The target is a winged helix DNA-binding protein from Bacillota.

Target sequence: MDKRQLRDRLTASLSRLYEGEAFACLAEFLQGEICALYHLSQSCGAGMNPSTLSEKLRVSRSRITATLSALRRKGFVTLKGSEDDRRRVWVTLTPEGAEFLRRKQQKVEEYFDRLVEGLGEANVMDLIRLIDLSTQIVGA

Starting binder sequence: SEELRRELRRFERAFAAGTLARDDFRDLLRAVAEADDDEDDDRLKDEAVAALIEGAIQFVADYFSLIGQ

All structures and changes in binding described here are computed predictions, with nothing measured at the bench.

The first step makes the swaps p.Glu54Lys, p.Phe59Leu and p.Phe64Arg in the binder's third helix, and the result is expected to bind about as well as the starting design. Lys54 still rests on the target's Val138, Leu59 keeps the target's Phe23 and Leu30 but lets go of Ala27, and Arg64 gives up the target's Phe112. Binder Tyr63 gains a hydrogen bond to the target's Glu109, which may offset the losses. The starting design remains the parent, the best design so far and the one on which each step builds.

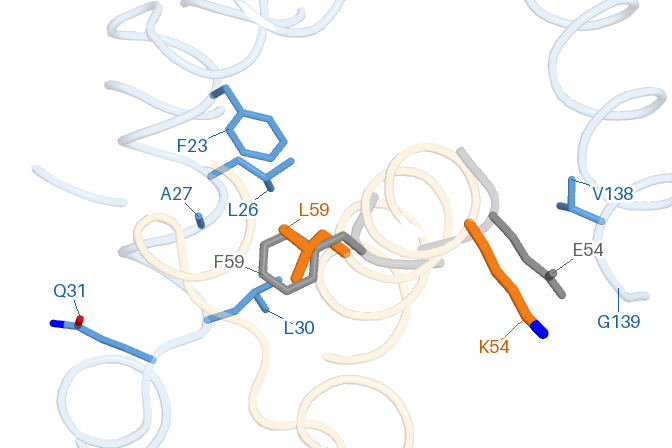
The swaps p.Phe59Leu and p.Glu54Lys near target Phe23, Leu30 and Val138, with old side chains gray, new ones orange and target residues blue. Only one of the repeated predictions is pictured each time, with dashes for its possible hydrogen bonds; some don't hold up in repeat predictions, and the text doesn't count them.

With p.Arg22Met and p.Ile67Ser, the design is expected to be a weaker binder. In the parent, Arg22 of the second helix hydrogen-bonds to the backbone of target Tyr18, while Ile67 lies against target Tyr38. Methionine cannot donate that bond, and serine offers little nonpolar surface. Either could matter, but the variant has no reliable placement on the target, so its contacts cannot be read.

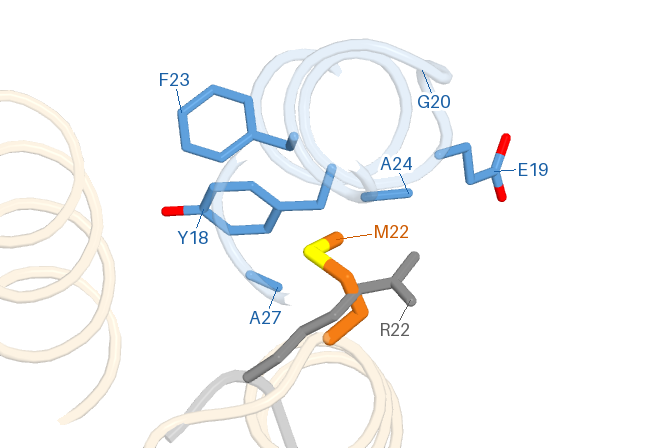
The swap p.Arg22Met beside target Tyr18, Phe23, Ala24 and Ala27.

Next come p.Ile53Val and p.Leu66Arg, and a weaker binder is expected. Binder Ile53 only grazes the target, but Leu66, near the end of the third helix, nestles against the target's Phe29, Tyr38 and His39. A charged arginine plausibly suits this aromatic patch poorly, though the pairing and an uncertain complex leave the cause open.

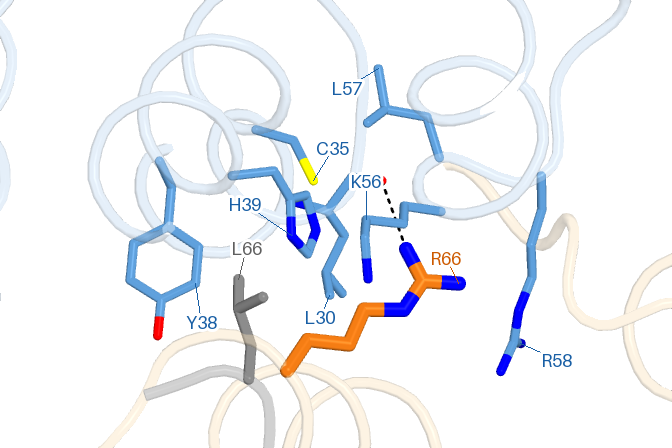
The swap p.Leu66Arg near target Cys35, Tyr38 and His39.

The swaps p.Ala21Gln, p.Lys45Gln and p.Asp62Val together are expected to give a weaker binder. The parent's loop residue Ala21 brushes target Gln31, Lys45 sits against the like-charged target Arg7, and Asp62 touches target Leu30. Removing a repulsion and putting valine beside a leucine both look reasonable, so these contacts do not explain the outcome, and no trustworthy arrangement emerges.

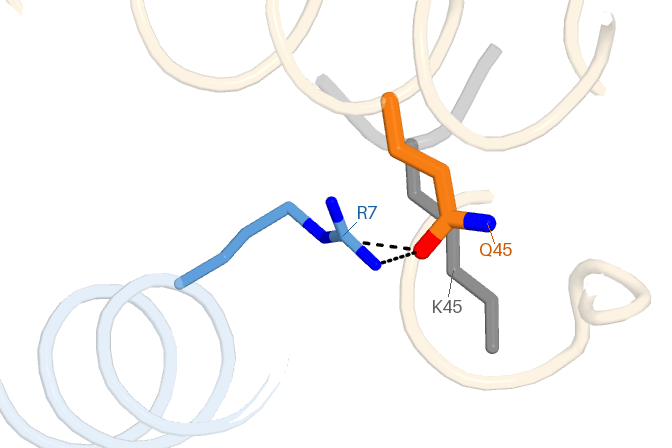
The swap p.Lys45Gln next to target Arg7.

On its own, p.Leu66Phe is expected to make a weaker binder. Binder Leu66 fits against the target's Phe29, Tyr38 and His39, with a backbone hydrogen bond to Tyr38, whereas the phenylalanine variant cannot be docked with confidence. Both side chains are hydrophobic, which suggests that shape matters here too.

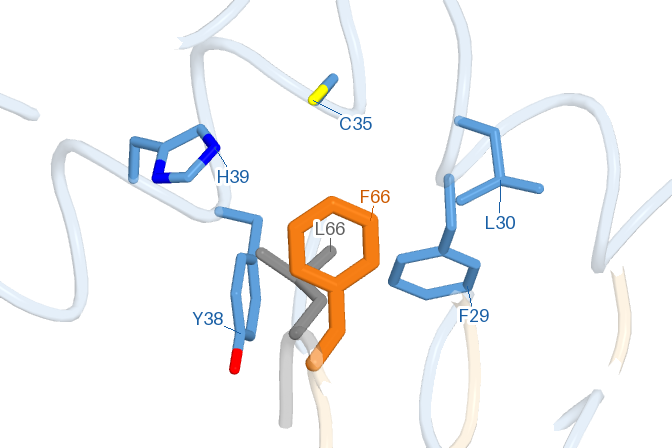
The swap p.Leu66Phe among target Phe29, Cys35, Tyr38 and His39.

A step combining p.Ala21Ser, p.Phe25Met and p.Val49Ser is expected to yield a weaker binder. In the parent, Phe25 of the second helix meets target Tyr18 and Phe23, and Val49 of the third covers target Arg7 and Leu10. Losing an aromatic ring and making a nonpolar contact polar could each be costly, but with the binding geometry unresolved, neither can be singled out.

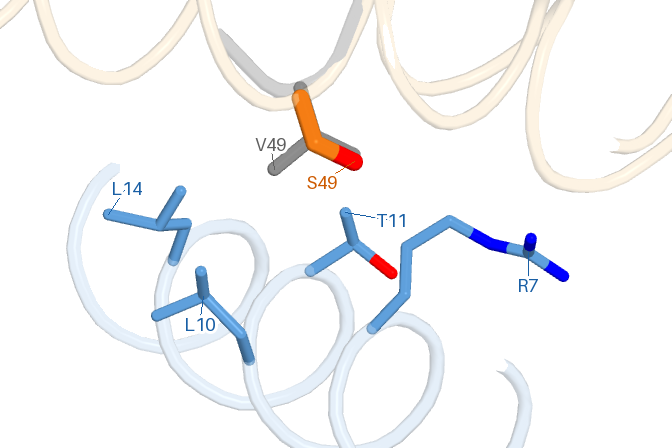
The swap p.Val49Ser facing target Arg7, Leu10, Thr11 and Leu14.

After p.Leu20Ser and p.Asp62Ser, the expectation is a weaker binder. The parent's loop residue Leu20 makes a backbone hydrogen bond to target Gln31, and Asp62 leans on target Leu30. Serine could in principle keep a backbone bond, so the old contacts say little about why the variant finds no dependable position.

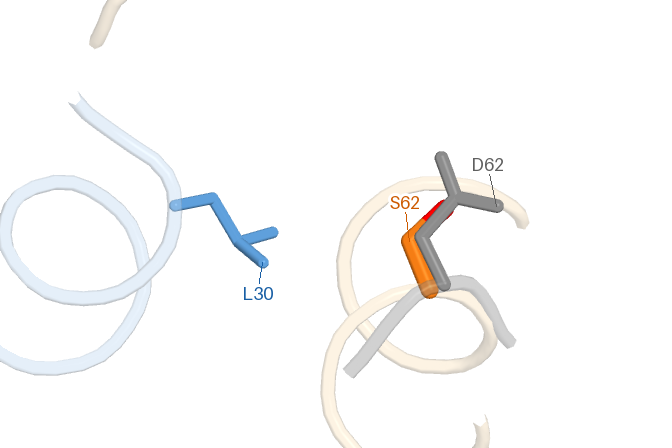
The swap p.Asp62Ser beside target Leu30.

The design carrying p.Phe15Leu, p.Glu54Leu and p.Ala56Phe is expected to be a stronger binder. In the third helix, Ala56 reaches only target Tyr18, whereas Phe56 spreads across Leu17, Tyr18 and Phe23. Leu54 keeps the contact with target Val138, now as a nonpolar partner, and position 15 in the first helix has no lasting contact either way. Better hydrophobic coverage probably outweighs the loss of binder Arg22's hydrogen bond to target Tyr18, although no swap is tested alone. All three are carried into the new parent.

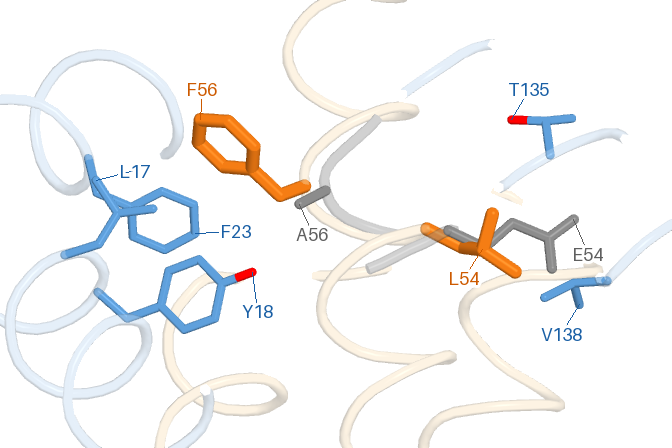
The swaps p.Ala56Phe and p.Glu54Leu with target Leu17, Tyr18, Phe23 and Val138.

Adding p.Asp42Glu, p.Ile57Gln and p.Asp62Phe is expected to produce a much weaker binder. In the parent, Asp42 forms salt bridges with target Arg4 and Arg7, Ile57 contacts target Ile131, and Asp62 touches target Leu30. Glutamate keeps the charge but lengthens the reach, glutamine makes a nonpolar contact polar, and phenylalanine adds bulk. Any of these might contribute, and the complex is too uncertain to tell.

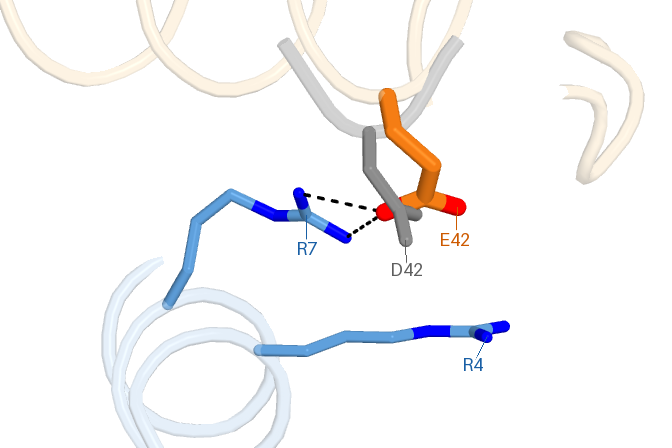
The swap p.Asp42Glu near target Arg4 and Arg7.

The single swap p.Leu66Trp is expected to leave a far weaker binder. Leucine's fit against the target's Phe29, Tyr38 and His39 gives way to no convincing binding mode. Taken with the phenylalanine result, this suggests that the site accommodates leucine's branched shape better than a broad, rigid ring.

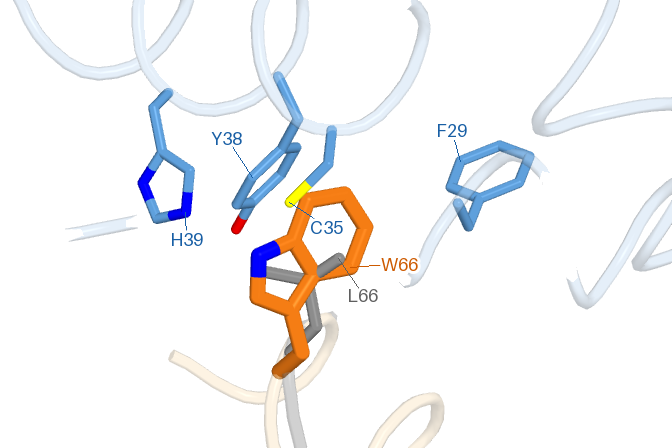
The swap p.Leu66Trp among target Phe29, Cys35, Tyr38 and His39.

With p.Lys45Glu, p.Leu66Val and p.Ile67Val, a much weaker binder is expected. Glutamate should complement target Arg7 better than lysine does, but the valines shorten both binder side chains that lie on target Tyr38. Thinner packing there is a plausible cause, though the swaps are not separated and the variant's placement is unreliable.

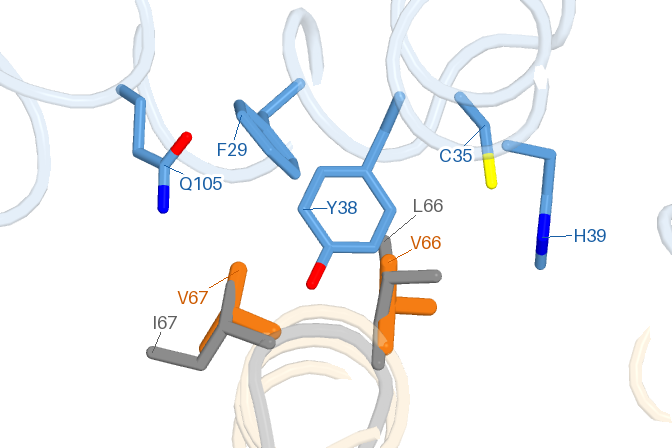
The swaps p.Leu66Val and p.Ile67Val near target Phe29, Tyr38 and His39.

The combination of p.Phe56Ile, p.Phe59Lys and p.Ile67Arg is expected to be a far weaker binder. The parent's Phe56 and Phe59 together cover the target's Leu17, Tyr18, Phe23, Leu26, Ala27 and Leu30, while Ile67 meets target Tyr38. Removing both rings and bringing positive charges to largely nonpolar surfaces probably undermines the interface, and no credible complex is found.

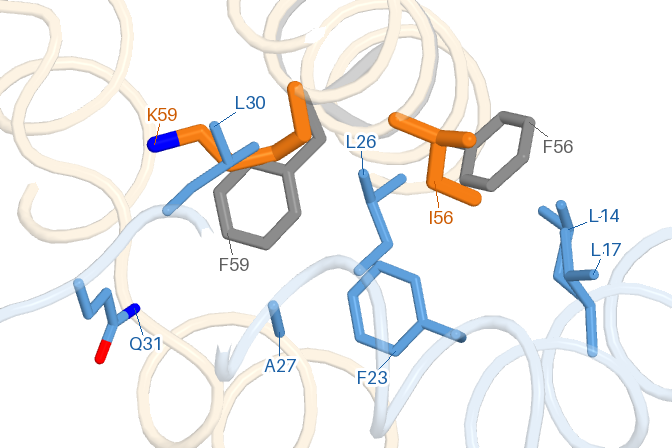
The swaps p.Phe59Lys and p.Phe56Ile by target Leu17, Phe23, Leu26 and Leu30.

Introducing p.Leu20Met, p.Asp37Tyr and p.Lys45Glu is expected to give a weaker binder. In the binder's loops, Met20 makes a backbone hydrogen bond to target Gln31 that this parent lacks, and Tyr37 lies on target Arg4 and hydrogen-bonds to Asp8. Glu45 turns the repulsion with target Arg7 into a salt bridge. These apparent gains do not account for the result, a reminder that extra contacts need not improve a design.

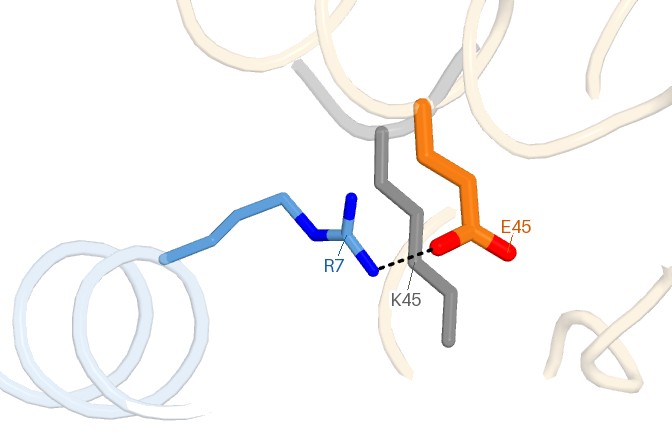
The swap p.Lys45Glu next to target Arg7.

With p.Leu29Phe alone, the design is expected to be a much stronger binder. In the binder's second helix, Leu29 touches target Ser15 and Tyr18, and the larger ring also reaches Leu14. Its neighbours adjust: binder Arg22 and Arg26 settle on target Tyr18 and Phe56 extends to target Leu14, while Leu52 leaves Tyr18 and Arg22 leaves target Phe23. The gain belongs to this swap, probably because the ring fills the space around Leu14 and Tyr18 more fully. This design becomes the parent.

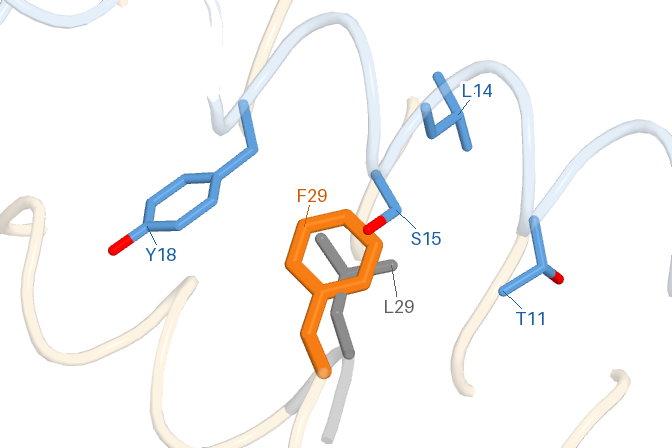
The swap p.Leu29Phe against target Leu14, Ser15 and Tyr18.

From the pair p.Val32Ile and p.Ala50Gly, a stronger binder is expected. In the second helix, Val32 scarcely reaches target Thr11, while the longer isoleucine sits against it. Gly50 gives up alanine's contact with target Val138, and binder Tyr63 gains one with target Glu109. Closer packing at Thr11 is a reasonable explanation, though the two swaps are not tested apart. Both are carried forward.

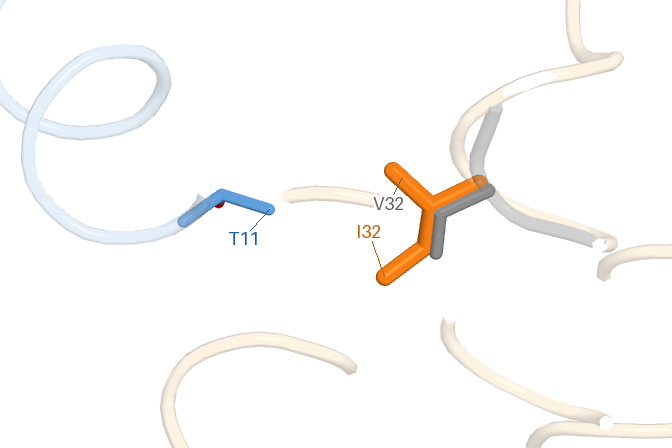
The swap p.Val32Ile beside target Thr11.

The step with p.Asp42Tyr and p.Phe59His is expected to result in a weaker binder. Tyr42 still touches target Arg4 and Arg7 and keeps the backbone hydrogen bond to Arg7, but the salt bridges are gone. His59 meets the same target residues as phenylalanine, Phe23, Ala27 and Leu30, with a more polar ring. Lost charge pairing, a poorer hydrophobic match or both may be responsible.

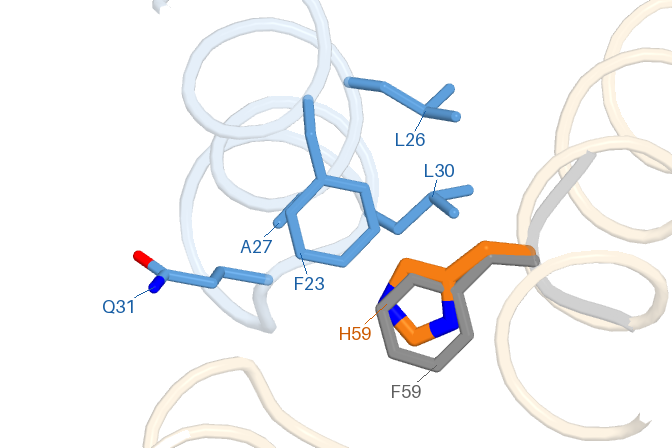
The swap p.Phe59His near target Phe23, Ala27 and Leu30.

The best design overall carries p.Phe15Leu, p.Leu29Phe, p.Val32Ile, p.Ala50Gly, p.Glu54Leu and p.Ala56Phe. Its interface is modelled with confidence, and it is expected to be a far stronger binder than the starting design.

Final binder sequence: SEELRRELRRFERALAAGTLARDDFRDLFRAIAEADDDEDDDRLKDEAVGALILGFIQFVADYFSLIGQ

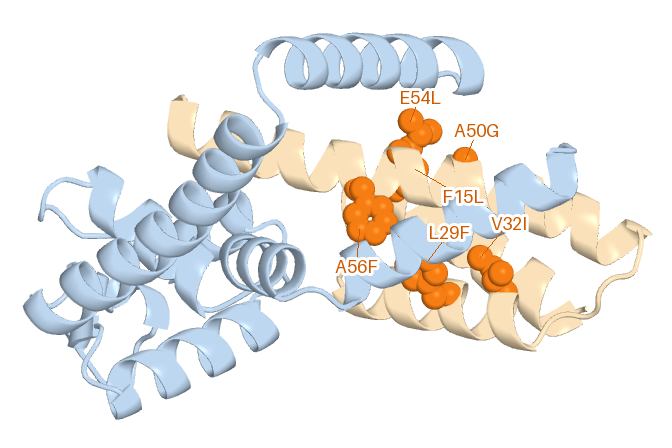
The whole final complex, with the target pale blue, the binder pale orange and side chains that differ from the start as orange spheres.

For this target, the predictions favor generous nonpolar coverage of its helical surface around Leu14, Leu17, Tyr18 and Phe23. The clearest evidence is for phenylalanine at binder position 29. Phe56, Leu54 against target Val138 and Ile32 against target Thr11 are favored as parts of combinations. Binder Phe25 and Phe59 complete the aromatic cluster, although leucine at 59 is tolerated in one combination, and binder Tyr63, never varied, spans target Leu26, Phe29, Val108, Glu109 and Phe112.

At the ends of the binder's third helix, the favored design keeps acidic Asp42 and Asp46 by the target's Arg4 and Arg7, and aliphatic Leu66 and Ile67 on the target's Tyr38. The predictions argue most directly against aromatic rings at binder position 66. More tentatively, because these swaps come in groups, they discourage polar or charged side chains at binder positions 49, 57, 59, 66 and 67, shortening 66 and 67, and replacing Asp42 or Asp62. They also give no support to changing binder Lys45, however inviting a salt bridge with the target's Arg7 may look.